Target, the energy transducer TonB from Sphingomonadaceae: MMKARHYYLSAIAALGALGIASPGQAADAAFEAKVVKLVTAFYSYPRSAELRQEEGRARVRIVIAGSGKPVSIELVESTGSQILDREAVRIPTKVGTYPAPPGGSAYTIIVPIRWKIS

Starting antibody Fv: VH: QVQLQQPGADLVRPGVSVKLSCKASGYTFTDDDMNWVKQRPGQGLEWIGMIDPKKDRVRLSQKFKDKATLTVDKSSSTAYMQLSSPTSEDSAVYYCARMDDKTLLLDYWGQGTLVTVSA VL: DIVLTQSPASLTVSLGQRATISCRASKSLVEDGNNYLEWYQQKPGQPPKLLIYRASILASGIPARFSGSGSRTDFTLTINPVEADDVATYYCQQDIRLPLTFGGGTKLEIK

Co-folded model of the target and the binder:
């Protein structure tokens, strides 16, 4: 089951909101699910942030080349904590090489990462 | 020279809430979290919780969430812990201890207040 | 919560001898290569005093006859040689996660 008591990966990009799903939309959803799963595997609560009682939600933009190589990893919504913001970029960086995106071209995904103390 | 000044003793009647004080000096009070630790006579140490004096953010051990209330008065550089509905189980020495923001260590401790809950 | 188990509960040694106190944690205390385990000395009627932090680093003003060792879950405080001033109770404490927790203490006496 889940490892940490107080972390939460909050949102996966919603797909198919307007009805008819195409094969491209299904492939995109499957790819994004794999990316989120890989990112989630490296989730951690930094000790110093926990002891300082820092919480927040980050959004991280990841651009993945057609090869699966990450081209950029960019914080686009800050947690309000320097420590957590640094970890928000570090987590997707630890994945290394991602699955190749559908269609063979660069793919952009935004992944939310949330730190909460209960 | 960091100092945390606590009254030496407080005699308390059962069920009458008591508010313990910890007056800080020798550092900027709002820079470091204040912690509270319980020690029953002849027993070990229990962490009660801590308060961030800048944000008034409290973190309590689960055991003490319905027993202890932590507050600060920034203008007097004083931290407080209130014990609700005291019983004989609350008879103990209560320490305040500063958590240094850089090291995150409990580096300075008050002398402790002996709370005795009379029967 | 992380449980710290100290042994022995009490220890009697002669002046000049070595005292060894064990602390065992219910979970690893390692993050980013650091062991987040402290040792405190408490003399009767006094608050705890920090001796060692991060398992092995001597706090300011503490004599070199105190040392700490161990990693992950198994930690040791060594006092060598034991002096009369060392009569006290010794506690380990973890600060890797909240709530902060302490060991049950080891009472050192000199015969």
């Amino acid at each position: 089951m889940m490892k940490a008591r107080h972390y939460y990966l909050s949102a996966i990009a919603a797909l198919g909101a307007l009805g008819i799903a195409s094969p491209g939309q299904a492939a995109d959803a499957a790819f994004e699910a794999k990316v989120v799963k890989l990112v989630t595997a490296f989730y951690s609560y930094p000790r110093s942030a926990e002891l300082r009682q820092e919480e927040g939600r980050a959004r991280v933009r990841i651009v993945i080349a057609g090869s699966g190589k990450p081209v950029s990893i960019e914080l686009v919504e800050s947690t309000g904590s320097q420590i957590l913001d640094r970890e928000a970029v570090r987590i997707p960086t630890k994945v290394g090489t991602y699955p190749a995106p559908p269609g063979g071209s660069a793919y952009t995904i935004i992944v939310p990462i949330r730190w909460k103390i209960s | 020279q960091v100092q945390l000044q606590q009254p030496g003793a407080d005699l308390v009647r059962p069920g009458v809430s008591v508010k313990l004080s910890c007056k800080a000096s020798g550092y900027t009070f709002t820079d470091d979290d204040m912690n509270w630790v319980k020690q029953r006579p002849g027993q070990g140490l229990e962490w009660i919780g801590m308060i961030d004096p800048k944000k008034d953010r409290v973190r309590l051990s689960q055991k003490f969430k319905d027993k202890a209330t932590l507050t600060v008065d920034k203008s007097s550089s004083t931290a407080y812990m209130q014990l609700s509905s005291p019983t004989s189980e609350d008879s103990a020495v209560y320490y305040c201890a500063r958590m240094d923001d850089k090291t995150l260590l409990l580096d300075y401790w008050g002398q402790g207040t002996l709370v005795t809950v009379s029967a | 919560d992380i449980v710290l188990t100290q042994s022995p509960a009490s220890l009697t040694v002669s002046l000049g001898q070595r005292a060894t106190i064990s602390c065992r944690a219910s979970k690893s205390l390692v993050e980013d290569g650091n062991n987040y385990l402290e040792w405190y000395q408490q003399k009767p009627g006094q608050p705890p005093k920090l001796l060692i932090y991060r398992a092995s680093i001597l706090a300011s003003g503490i004599p070199a006859r105190f040392s700490g060792s161990g990693s992950r879950t198994d930690f040791t405080l060594t006092i060598n040689p034991v002096e009369a001033d060392d009569v006290a109770t010794y506690y380990c404490q973890q600060d890797i996660r909240l709530p902060l927790t302490f060991g049950g203490g080891t009472k050192l006496e000199i015969k």

The site centred on target residues Y45 to E55, a short helical stretch and its flanking loops, together with I117. At the start, VL E31, Y36 and D95 surrounded target R47, VL R97 paired with target E50, and VH D101 paired with target R52. VH L104 and VL L98 covered target L51, while VH M50 and R57 met target Q53. Binder residues are labelled VH or VL and numbered sequentially along each chain. All structures and binding effects here were computed, and would need experiments to confirm them.

Trial 1, VL E31->T/D32->S/P99->V, probably impaired binding severely, as modelled against the starting design. VL E31 had rested against target R47 and hydrogen-bonded to its backbone, VL D32 had formed a salt bridge with target R90, and VL P99 had made no stable contact. The variant could not be placed reliably, so its contacts were unknown. Removing acids that faced arginines was a plausible cause.

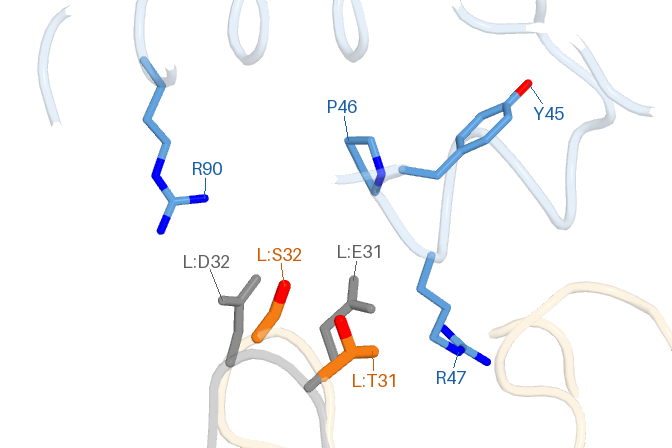
VL E31->T/D32->S overlaid on the earlier pose near target R47 and R90, with old side chains gray, new ones orange and target residues blue. Each close-up shows one of several predicted models, with close polar atoms joined by dashes; the discussion ignores those that don't recur across predictions.

In trial 2, VH D33->Q/R57->K with VL I96->V was predicted to improve binding greatly. VH D33 had only grazed the target, whereas the longer glutamine hydrogen-bonded to target Q53 and the L51 backbone. VH K57 kept the arginine's contacts with target Q53, adding a bond from its own backbone and a salt bridge to target E55. VL position 96 stayed marginal. The VH contacts seemed the likelier source of the gain, though the mutations were not separated. This became the running best.

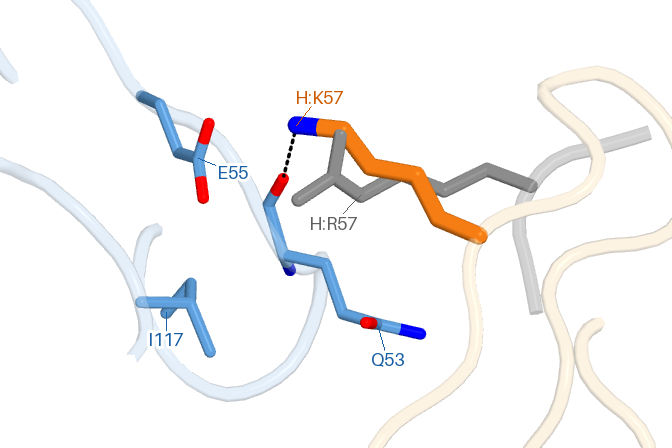
VH R57->K beside target Q53, E55 and I117.

Following VH Q33->L in trial 3, predicted binding was reduced. Leucine only brushed target L51, R52 and Q53, and the glutamine's hydrogen bonds were gone. Since the side chains are similar in size, the position appeared to need the polar amide.

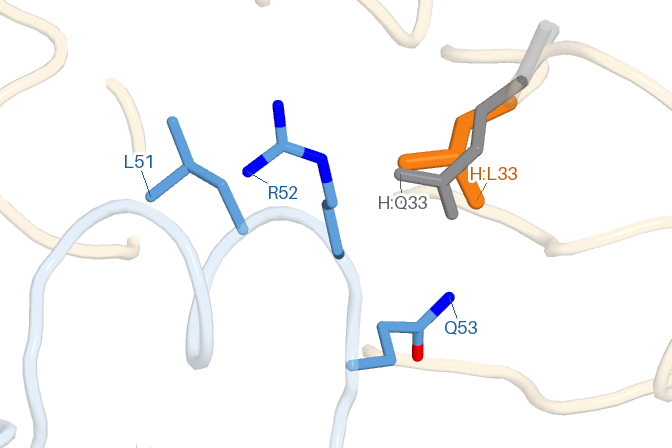
VH Q33->L beside target L51, R52 and Q53.

Trial 4, VL L98->I, probably made no real difference to computed binding. Isoleucine still lay against target E50 and L51, though without the backbone hydrogen bond to E50, and VH M50 gained contact with target L51. Either aliphatic side chain seemed adequate, and the running best kept leucine.

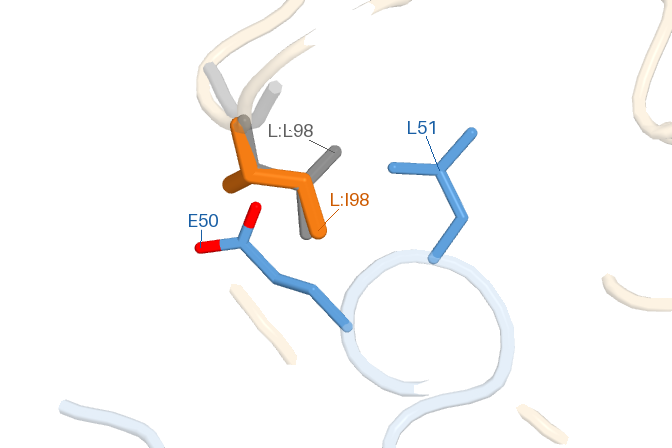
VL L98->I beside target E50 and L51.

In trial 5, VH M50->T/K57->L with VL D32->Q weakened predicted binding. VH T50 scarcely reached target Q53, and VH L57 lost both the salt bridge to target E55 and the bond to the Q53 backbone. VL Q32 gave up an already faint contact with target R90. A new salt bridge from VH R59 to target E50 apparently did not compensate.

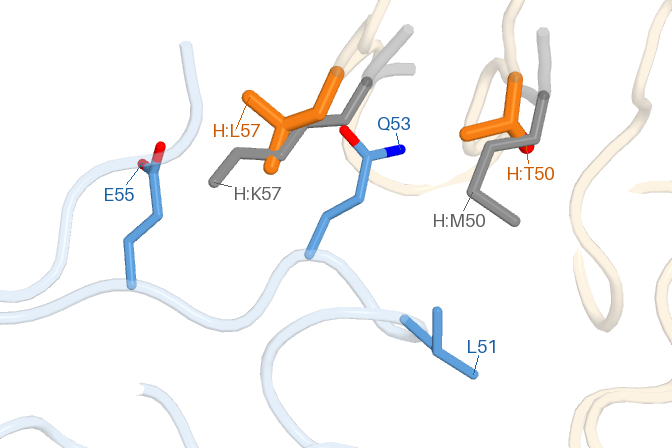
VH M50->T/K57->L beside target L51, Q53 and E55.

Following VL D95->W in trial 6, modelled binding was reduced. The backbone hydrogen bond to target R47 survived, but the salt bridge did not. Tryptophan leaned on target L51, as VH M50 now did, suggesting that the charge pair was worth more here than extra nonpolar contact.

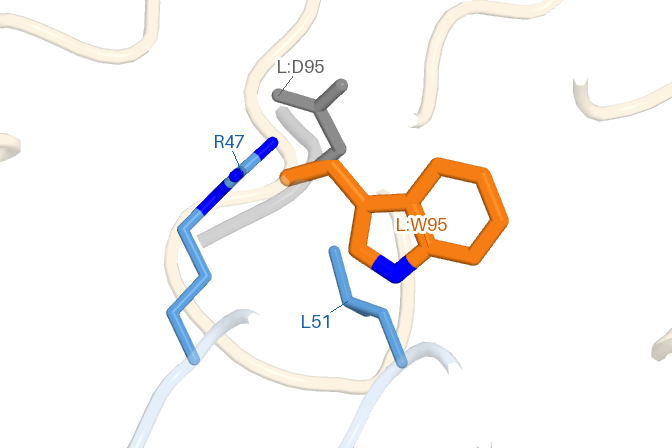
VL D95->W beside target R47 and L51.

Trial 7, VH R59->T, probably improved binding, according to the prediction. Arginine had touched target I117 but sat close to the like charge of target R5. Threonine kept the I117 contact and hydrogen-bonded to target Q53 through both backbone and side chain, while VH Q33 settled against target R52. Relief of repulsion and a closer fit could both have helped. This became the running best.

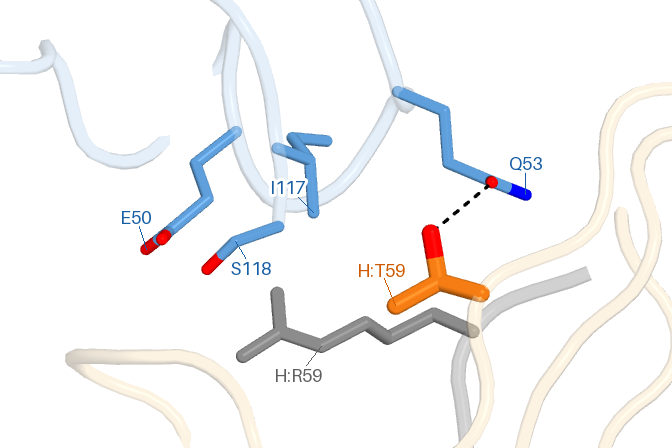
VH R59->T beside target E50, Q53 and I117.

In trial 8, VH Q33->D/T59->R with VL D95->T was predicted to weaken binding sharply. VH D33 still bonded to target Q53 but lost its hold on L51 and R52, and VH R59 lacked threonine's side-chain bond to Q53. VL T95 offered target R47 a neutral hydrogen bond in place of a salt bridge. Any of these losses could have contributed.

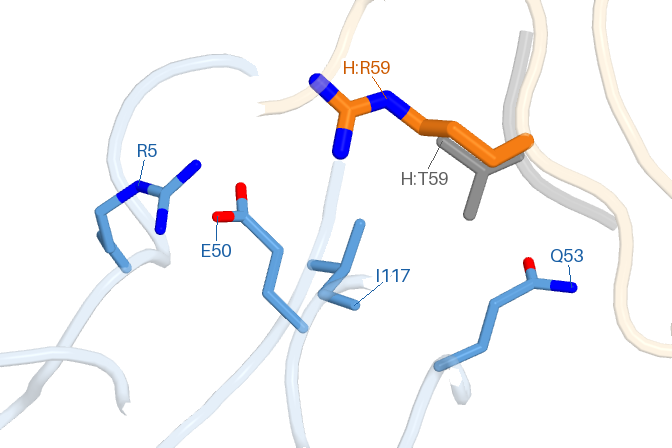
VH T59->R beside target R5, E50, Q53 and I117.

Following VH I51->H/V58->H with VL V96->E in trial 9, predicted binding was essentially unaltered. Before and after, both VH positions only skimmed target Q53, and the VL position was similarly peripheral to target R47, E50 and L51. That may explain why such different chemistry was tolerated. None of these mutations was carried forward.

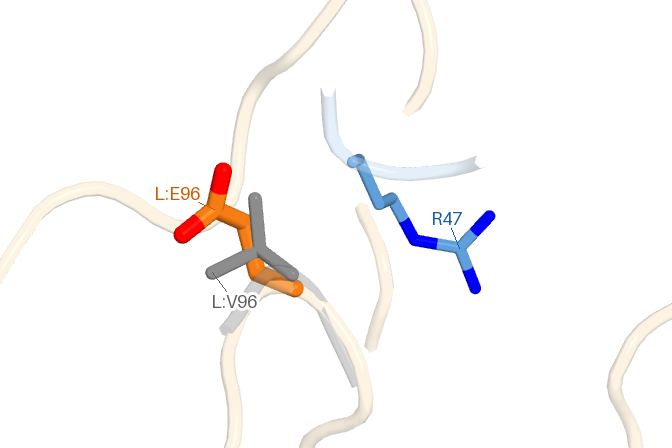
VL V96->E beside target R47.

Trial 10, VH T59->H, probably left computed binding about the same. Histidine kept the backbone bond to target Q53 and the contact with I117, but lost the side-chain bond. That bond therefore looked dispensable, and the gain in trial 7 more likely came from removing arginine. Threonine stayed in the running best.

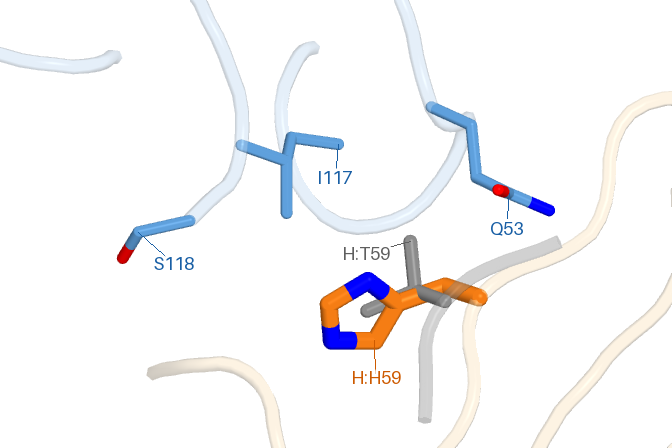
VH T59->H beside target Q53, I117 and S118.

In trial 11, VH V58->A with VL Y36->F/L98->Y greatly weakened modelled binding. VH A58 stayed peripheral, and VL F36 still lay against target R47. VL Y98 still touched target E50 and L51, but traded its backbone bond to E50 for a bond to the L51 backbone. Elsewhere, VH Q33 lost contacts with target R52 and Q53. The bulkier tyrosine may have shifted the interface, although its effect was not isolated.

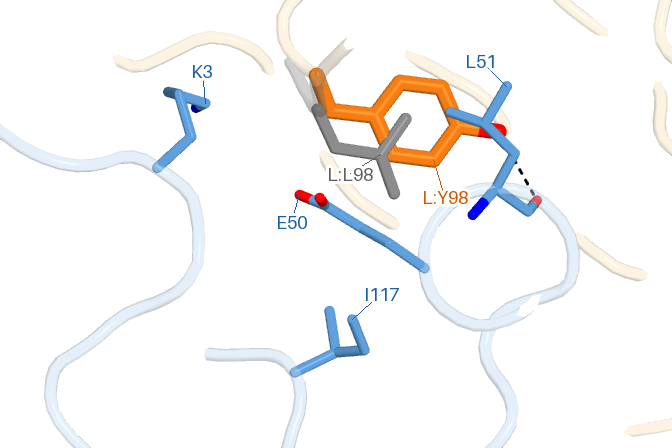
VL L98->Y beside target K3, E50, L51 and I117.

Following VH D52->N with VL D95->G/R97->Y in trial 12, predicted binding was much reduced. VL G95 retained only the backbone bond to target R47. VL Y97 lost the arginine's salt bridge to target E50 and its bond to the Y45 backbone. VH position 52 remained marginal, so the lost VL charge pairs were the likeliest explanation.

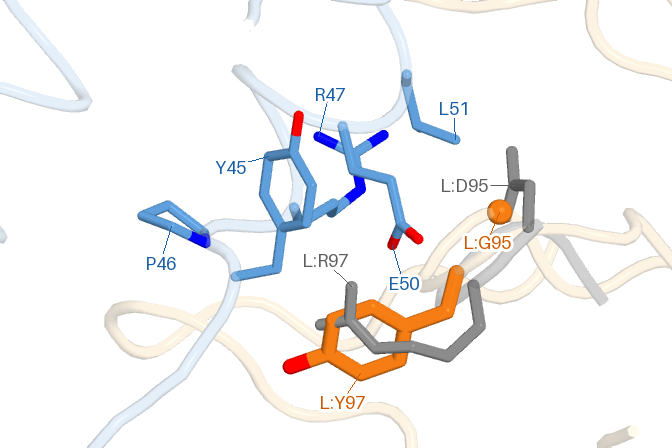
VL D95->G/R97->Y beside target Y45, R47 and E50.

Trial 13, VH D52->Q/M99->F/K102->L, probably impaired binding, as computed. VH F99 pressed against target L51, which methionine had hardly reached, while the other mutated positions stayed at the fringe. VH L104 lost contact with target R47, but the contacts gave no clear explanation.

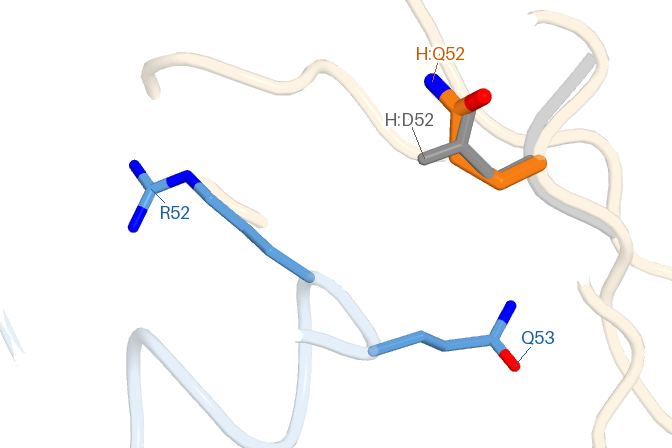
VH D52->Q beside target R52 and Q53.

In trial 14, VH K57->R with VL Y36->D/L98->T was predicted to weaken binding severely. VH R57 kept the salt bridge to target E55 and reached I117, and VL D36 gained a salt bridge to target R47. However, VL T98 no longer nestled against target E50 and L51, VH L104 slipped off target R47, and VL E31 lost its bond to that residue's backbone. An added charge pair apparently could not offset the looser fit around the helix.

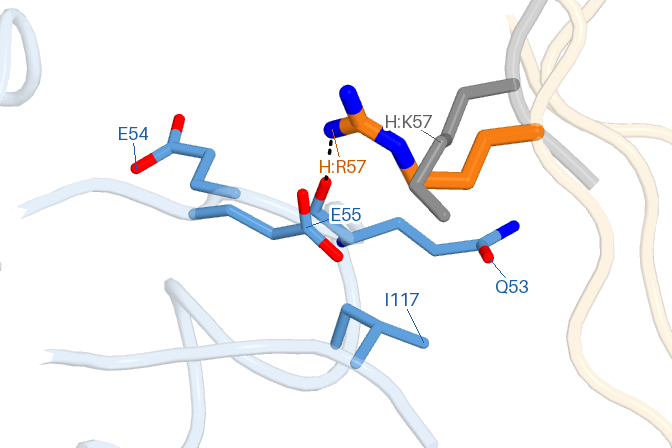
VH K57->R beside target Q53, E54, E55 and I117.

Following VH K57->R/V58->T/T59->R in trial 15, modelled binding was reduced. This time VH R57 made no salt bridge to target E55. VH R59 kept contact with target I117 but lost threonine's hydrogen bonds to Q53, and VH T58 stayed peripheral. The result was consistent with arginine being unfavorable at VH position 59.

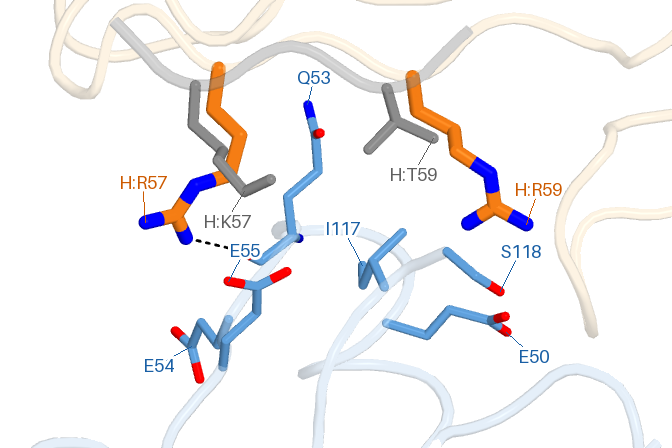
VH K57->R/T59->R beside target E50, Q53, E55 and I117.

The overall best came from trial 7 and carried VH D33->Q/R57->K/R59->T with VL I96->V. It was predicted to bind far better than the start, with a confidently modelled interface.

Its sequence: VH: QVQLQQPGADLVRPGVSVKLSCKASGYTFTDDQMNWVKQRPGQGLEWIGMIDPKKDKVTLSQKFKDKATLTVDKSSSTAYMQLSSPTSEDSAVYYCARMDDKTLLLDYWGQGTLVTVSA VL: DIVLTQSPASLTVSLGQRATISCRASKSLVEDGNNYLEWYQQKPGQPPKLLIYRASILASGIPARFSGSGSRTDFTLTINPVEADDVATYYCQQDVRLPLTFGGGTKLEIK

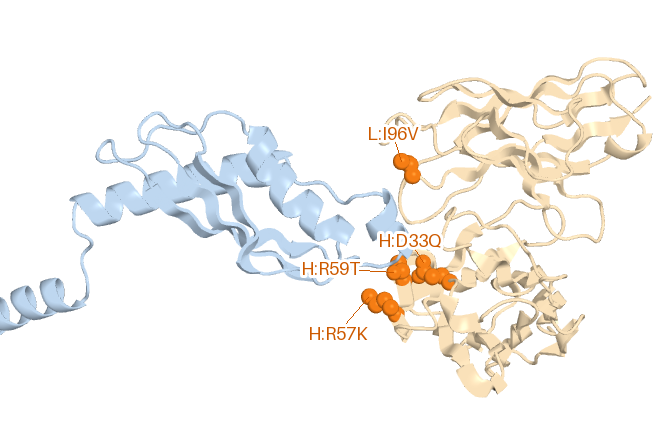
The whole final complex, with the target pale blue, the binder pale orange and side chains that differ from the start as orange spheres.

Overall, the predictions favored matched charges around a small nonpolar patch. Target R47 was best served by an acid at VL 95, supported by VL E31 and Y36. VL R97 paired with target E50 and VH D101 with target R52, although the former was never mutated alone and the latter not at all. Target L51 suited aliphatic cover from VH L104 and from leucine or isoleucine at VL 98.

Around target Q53, the predictions favored a hydrogen-bonding glutamine at VH 33 and threonine or histidine at VH 59. Methionine at VH 50 and a lysine at VH 57 reaching target E55 were supported only by combined mutations. The clearest things to avoid were leucine at VH 33, arginine at VH 59 and loss of the VL 95 acid. Combinations that stripped the acids from VL 31 and 32, or put tyrosine or threonine at VL 98, were also predicted to bind much less well.